# Substitutions in a minibinder against a thiamine phosphate synthase/TenI protein

The binder covered a helical surface on a thiamine phosphate synthase/TenI domain-containing protein from Campylobacterales. Aliphatic side chains lay there among acidic residues and lysines, which offer both a charged tip and a nonpolar stem.

Target sequence: MLKYQITDPKIYGDTVEKFAVSLDKTIKKYRADMVCFRDKISKNRFELSKLFLTICKKNKISKILINTDIYIAKKLKFDGVHLPSNKLTDIKKAKRYGLFVVASCHNKEEIRYAIKKKCDIITYSPIFNTPNKGKKKGLRDLKRVVNIHNIPTIALGGIVDDGYIKKIRTTKSIGFASIRYFTKGCLYD

Starting minibinder, 65 residues: MMTKEERLIAKLNKLEEKVERLAAGASKEGRKELSKLYDKIFVKLILEYQREMDREELERLRERD

Modelled complex:
Amino acid sequence: MLKYQITDPKIYGDTVEKFAVSLDKTIKKYRADMVCFRDKISKNRFELSKLFLTICKKNKISKILINTDIYIAKKLKFDGVHLPSNKLTDIKKAKRYGLFVVASCHNKEEIRYAIKKKCDIITYSPIFNTPNKGKKKGLRDLKRVVNIHNIPTIALGGIVDDGYIKKIRTTKSIGFASIRYFTKGCLYD
Amino acid sequence: MMTKEERLIAKLNKLEEKVERLAAGASKEGRKELSKLYDKIFVKLILEYQREMDREELERLRERD
Repeated sequence: MLKYQITDPKIYGDTVEKFAVSLDKTIKKYRADMVCFRDKISKNRFELSKLFLTICKKNKISKILINTDIYIAKKLKFDGVHLPSNKLTDIKKAKRYGLFVVASCHNKEEIRYAIKKKCDIITYSPIFNTPNKGKKKGLRDLKRVVNIHNIPTIALGGIVDDGYIKKIRTTKSIGFASIRYFTKGCLYD
Repeated sequence: MMTKEERLIAKLNKLEEKVERLAAGASKEGRKELSKLYDKIFVKLILEYQREMDREELERLRERD
């Protein structure tokens, strides 16, 4: 089952020193298959994205992604981009640039659109209780979505310990994504 | 022939391997101190590399004019 680590400057830090150490330690502990640089707030986001790419290469991460920013992904040669649901219209451009594309999906309309535009992987969220993300989908809805739609699907939202991962293993989801799961025992438990 | 990035990564991996060998024989306090030392060297090497790459990029842009 794929492990998809997503960063957050509020947890990893937004200085070069803190972010570098946080990222290296969390990757070494959890050995994620895919890692996404997600930072909507830092003034030095471009510098941190370069650092992120170098550290992921040092740790031999299979898919190195950046959230939203197709331009940085192409310029710095990330493997791909993770597009939020309000940027799904950018899937075609990202694919044209040769990028691997992950798309955030929350309903069947977004899933169908991502499939039509030949997205590589979707996330389906929130599966479990997640602050400020609305009503959880639940495990039964995840099973239904993965069985109906012919696209690789990663579960996202509220996956904070191994108990939740065991539940996701009962589905045909290819993996899970999390911010906080990958920080446990490394940064702030 | 290795790129500058590949040479940095090889150096960081060698440093990590050395620290891991020393830590295997160390006390709990010794492992904490080794981890702190590793973090300092790791950050220093990455920052020096990034500064070098930024200087080279500026030089390439200047030469284009």

All structures and effects on binding were computed, and none was tested experimentally. Residues belong to the binder unless assigned to the target.

## 1. I9E/D54Y

I9, in helix 1, rested against target K57 and K58, while D54, in helix 2, formed a salt bridge with target K50. The pair of substitutions was predicted to impair binding severely. No reliable complex emerged, perhaps because a nonpolar contact and an ion pair were sacrificed together.

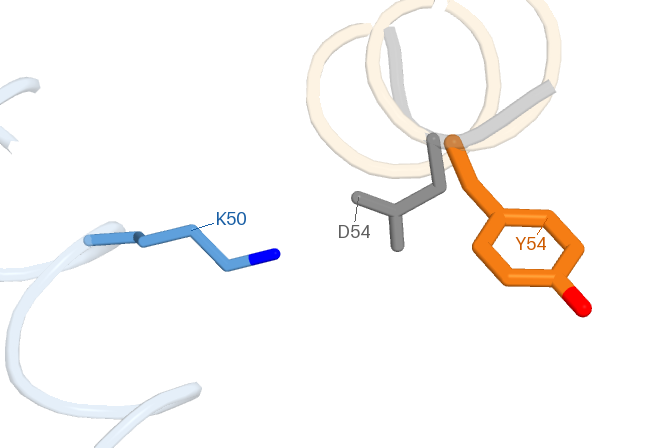
D54Y laid onto the earlier design's pose near target K50, with the old side chain gray, the new one orange and the target blue. These views use one predicted model apiece and draw its polar contacts as dashes; the text counts only contacts that most of the models share.

## 2. Y38N

Y38, in helix 2, hydrogen-bonded to target K58. The prediction classed this mutant as strongly affinity-reducing. Its placement became uncertain. Asparagine can also form hydrogen bonds, but was probably too short to replace tyrosine.

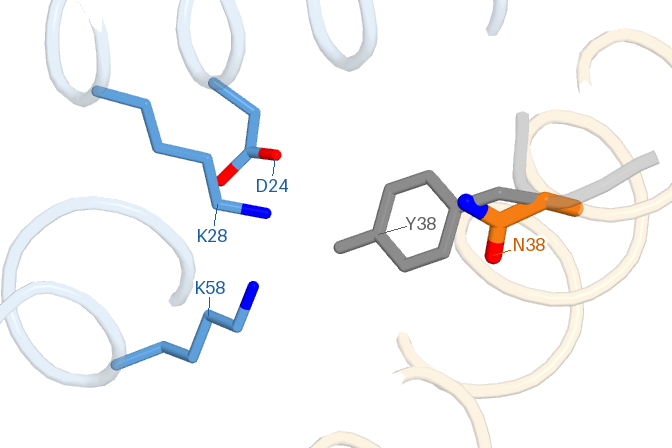
Y38N with target D24, K28 and K58.

## 3. L47F/Q50S

In helix 2, L47 lay against target V16, and Q50 grazed target E47, K50 and L51. Here, modeled binding got much worse. No dependable arrangement was found. Phenylalanine may have fitted poorly, or serine may have left a gap.

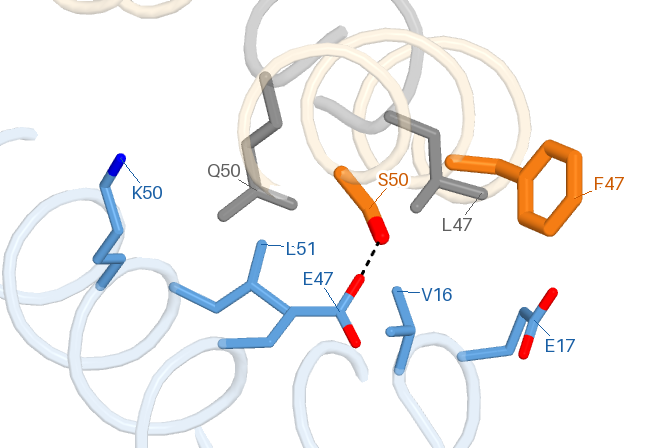
L47F/Q50S with target V16, E17, E47, K50 and L51.

## 4. Y49R

Y49, in helix 2, only brushed target T54. Arginine was computed to be highly unfavorable. The mutant had no clear binding mode, a loss that so faint a contact did not explain.

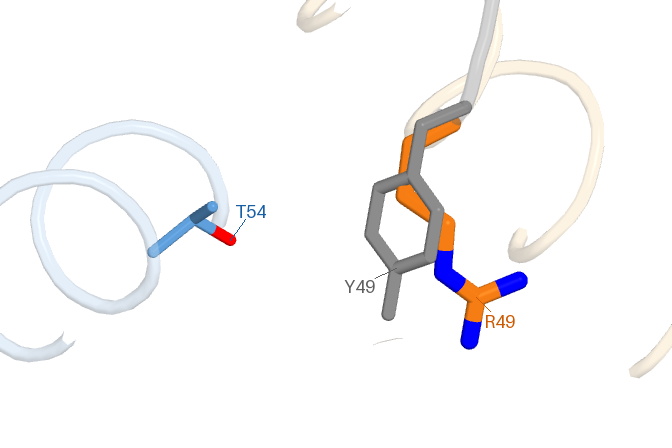
Y49R with target T54.

## 5. E16R/F42L

E16, in helix 1, formed salt bridges with target K28 and K58, despite the nearby negative charge of target D24. F42, in helix 2, covered target A20, D24 and I55. The predicted verdict was a badly impaired binder. It could not be placed reliably, plausibly because arginine repelled the lysines, although leucine may have contributed.

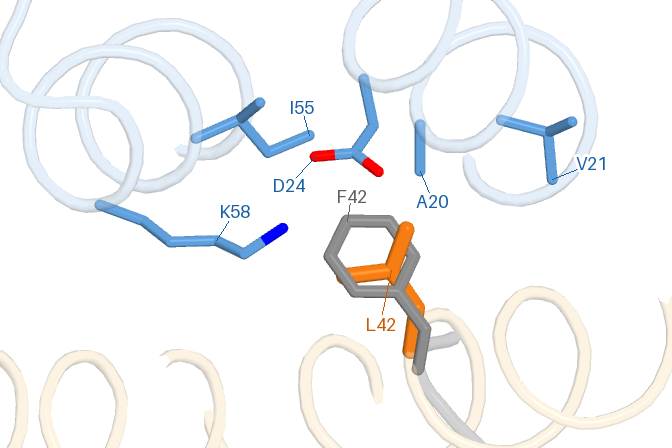
F42L with target A20, V21, D24, I55 and K58.

## 6. S35A/Y38I

S35, in helix 2, skimmed target K25, a turn from the bond between Y38 and target K58. These substitutions were expected to weaken binding greatly. The new contacts were uncertain, but the result for Y38N made the missing tyrosine the likelier cause.

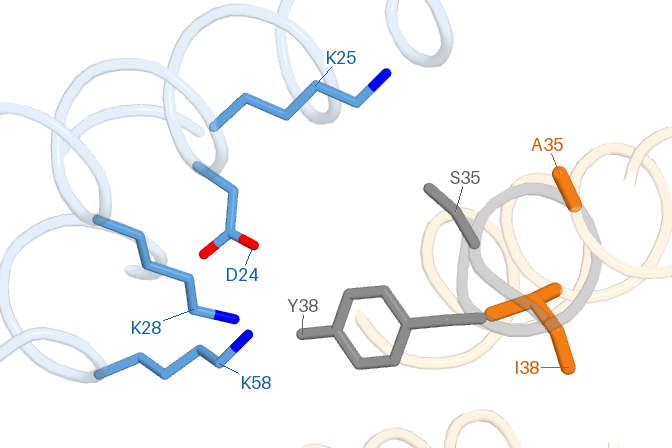
S35A/Y38I with target D24, K25, K28 and K58.

## 7. E5R/E16Y/Y38F/Y49H

E5, in helix 1, paired with target K57, and E16 with target K28 and K58. Y38 also bonded to that last lysine, while Y49 grazed target T54. The mutant's computed class was sharply affinity-reducing. No convincing complex formed, possibly because the lysines lost carboxylate and hydroxyl partners all at once.

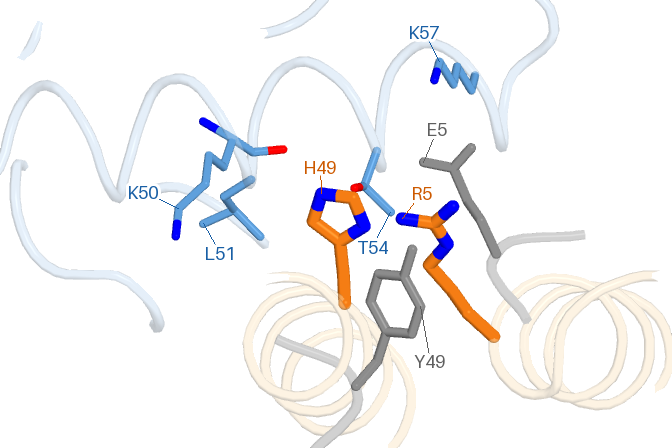
E5R and Y49H laid onto the earlier design's pose, with target K50, L51, T54 and K57.

## 8. D39E/F42K/L47V/D54A

Along helix 2, D39 touched target V21 and paired with target K25, and F42 covered target A20, D24 and I55. L47 met target V16, and D54 paired with target K50. With all four replaced, predicted binding fell steeply. The mutant's position was unresolved. A lysine on a partly nonpolar patch was one of several possible causes.

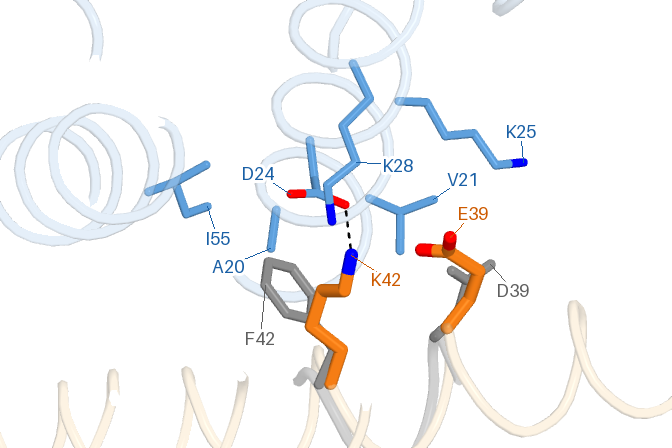
D39E and F42K with target A20, V21, D24, K25, K28 and I55.

## 9. N13D

N13, in helix 1, made glancing contact with target K58. Aspartate was unfavorable in the prediction, though less drastically than the earlier substitutions. An acid near a lysine might have seemed helpful, but no trustworthy structure emerged to explain the result. The starting sequence remained the best design so far.

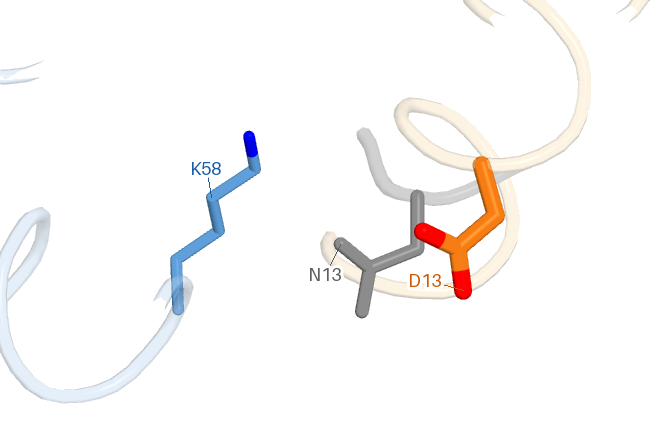
N13D with target K58.

## 10. A10E/L12I

In helix 1, A10 had no persistent contact with the target, while L12 leaned on target K58. The computed verdict was a greatly improved binder, which became the best design so far.

E10 also lacked a steady partner, and I12 only grazed target K58. Elsewhere, I46 gained contact with that lysine, while Y49 packed against target T54 and Q50 hydrogen-bonded to it. E5 and I9 lost hold of target K57. The benefit may have come from a reseating of helix 2, but neither substitution could be credited alone.

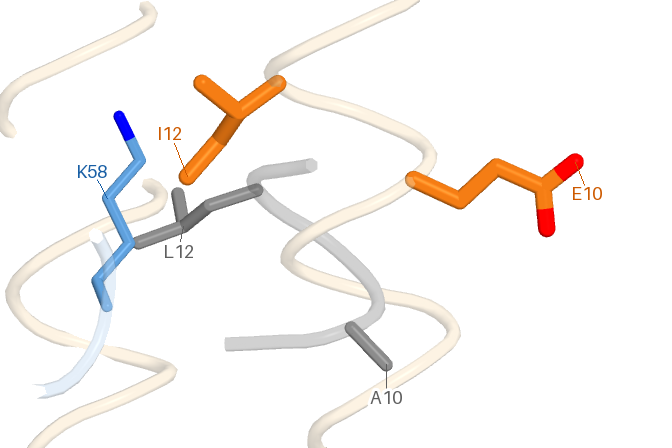
A10E/L12I with target K58.

## 11. V43N

In the A10E/L12I design, V43 of helix 2 rested on target E17. Asparagine was predicted to damage binding badly. No reliable complex remained, suggesting that this site preferred a nonpolar side chain against the glutamate's stem.

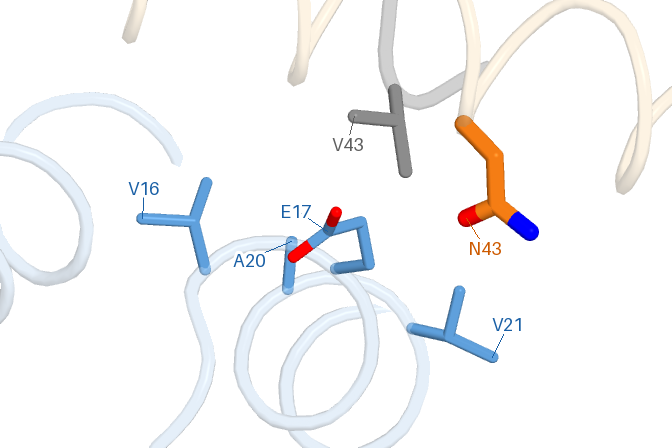
V43N with target V16, E17, A20 and V21.

## 12. I9E/I46V

I9 touched target K58, and I46, in helix 2, lay against target T54, I55 and K58. Modeling classed the mutant as strongly affinity-reducing. Its contacts could not be defined, but both substitutions probably reduced nonpolar packing. I9E had now appeared in two poor mutants, though never alone.

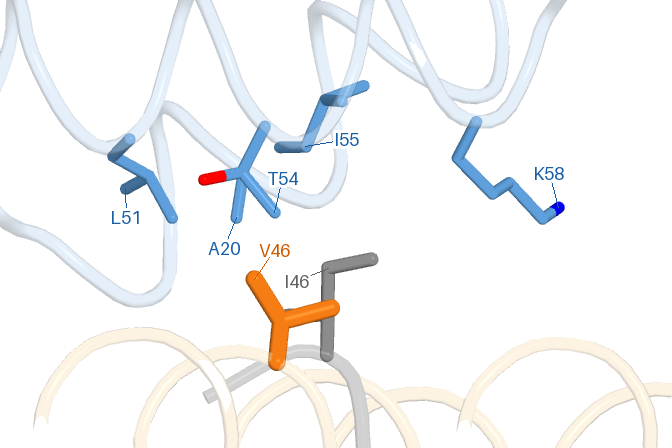
I46V with target A20, L51, T54, I55 and K58.

## 13. F42M

F42 now sat against target A20, V21 and D24. With methionine, predicted binding got better, and A10E/L12I/F42M became the best design so far.

Of those partners, M42 kept only target D24. E5 and I9 regained target K57, while I46 lost target K58, Y49 lost target T54, and Q50 lost a hydrogen bond to the backbone of target K50. A flexible, still nonpolar side chain may have let the helices settle more favorably than the rigid ring had.

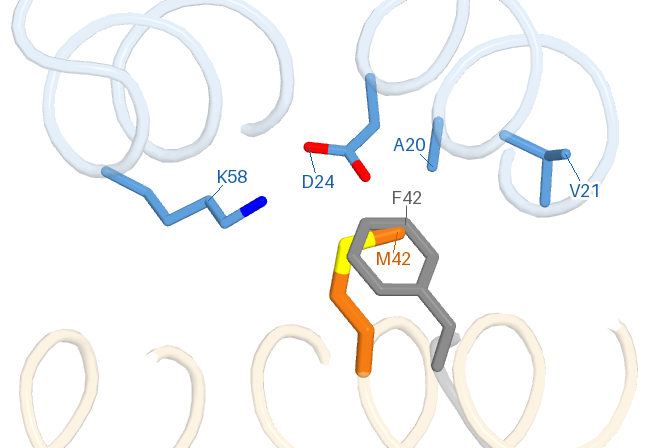
F42M with target A20, V21, D24 and K58.

## 14. D39K/V43I

D39 touched target V21 and paired with target K25, but lay near the like charge of target D24. V43 met target E17. The combination was computed to be unfavorable and was not retained.

K39 kept target V21 and formed a salt bridge with target D24, but approached target K28, apparently trading one repulsion for another. I43 met target A20, M42 gained target K58, and I46 lost target I55.

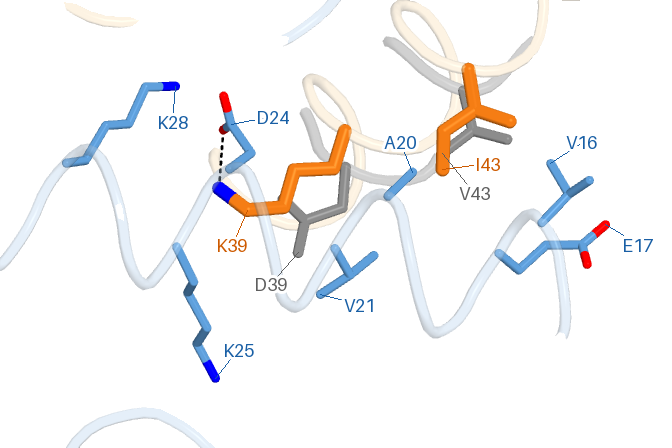
D39K/V43I with target V16, E17, A20, V21, D24, K25 and K28.

## 15. E16A/Y38L/D39E/L47A

Between them, E16, Y38 and D39 supplied polar partners for target K25, K28 and K58, while L47 touched target V16. The predicted verdict was a severely impaired binder. No settled arrangement emerged. Losing Y38 might have sufficed, although the alanines also removed salt bridges and packing.

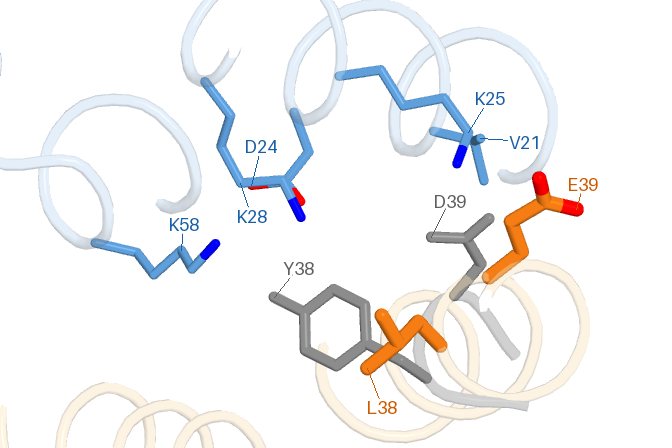
Y38L and D39E laid onto the earlier design's pose, with target V21, D24, K25, K28 and K58.

## 16. L37A/D39Y/V43I/Q50I

In helix 2, L37 had no lasting target contact, D39 lay among target V21, D24 and K25, and V43 met target E17. Q50 skimmed target E47, K50, L51 and T54. The substitutions were predicted to improve binding, and all were kept.

Y39 lay across target V21, D24 and K25 and hydrogen-bonded to the aspartate. I43 spanned target E17 and A20, I50 rested on target K50, and A37 had no steady partner. Contact with target I55 passed from I46 to M42. Relief of charge repulsion and broader packing were plausible reasons, but no substitution was isolated, and V43I had also occurred in an unfavorable mutant.

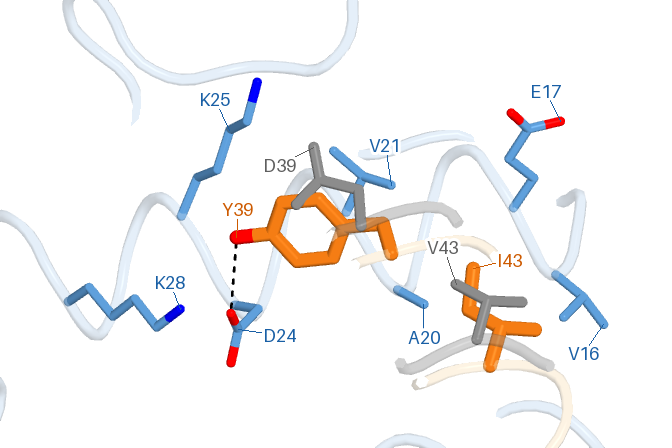
D39Y and V43I with target V16, E17, A20, V21, D24, K25 and K28.

## The resulting design

The best design overall was A10E/L12I/L37A/D39Y/F42M/V43I/Q50I, predicted to bind far better than the start.

Final sequence: MMTKEERLIEKINKLEEKVERLAAGASKEGRKELSKAYYKIMIKLILEYIREMDREELERLRERD

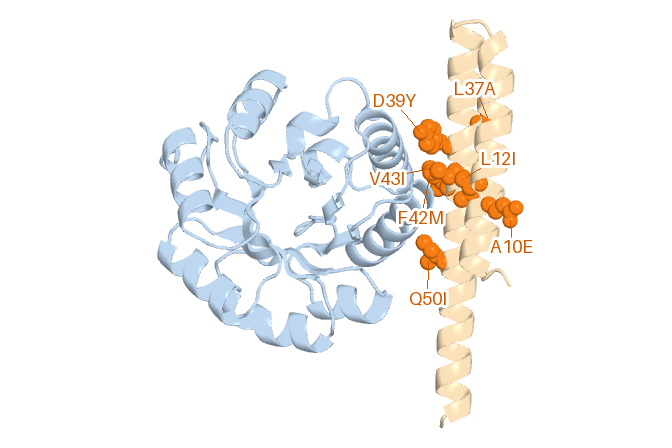
The final complex, with the target pale blue, the binder pale orange and the substituted side chains as orange spheres.

The predictions favored polar partners for the target's lysines: E5 for target K57, E16 for target K28 and K58, Y38 for target K58, and D54 for target K50. Among these, the evidence was firmest for Y38, since every mutant lacking it fared much worse, including a single substitution.

They also favored nonpolar packing, from I9 and I12 against the target's lysines and from M42, I43, I46, L47 and I50 along helix 2. Methionine was preferred to phenylalanine at position 42. At position 39, which faced both positive and negative charges, the best design carried a neutral tyrosine able to pack and hydrogen-bond.

The clearest substitutions to avoid were Y38N, V43N, Y49R and, less severely, N13D, each predicted to be harmful alone. Glutamate at position 9, lysine at 39 or 42, and loss of the acids at 5, 16 or 54 were disfavored only in combination with other changes.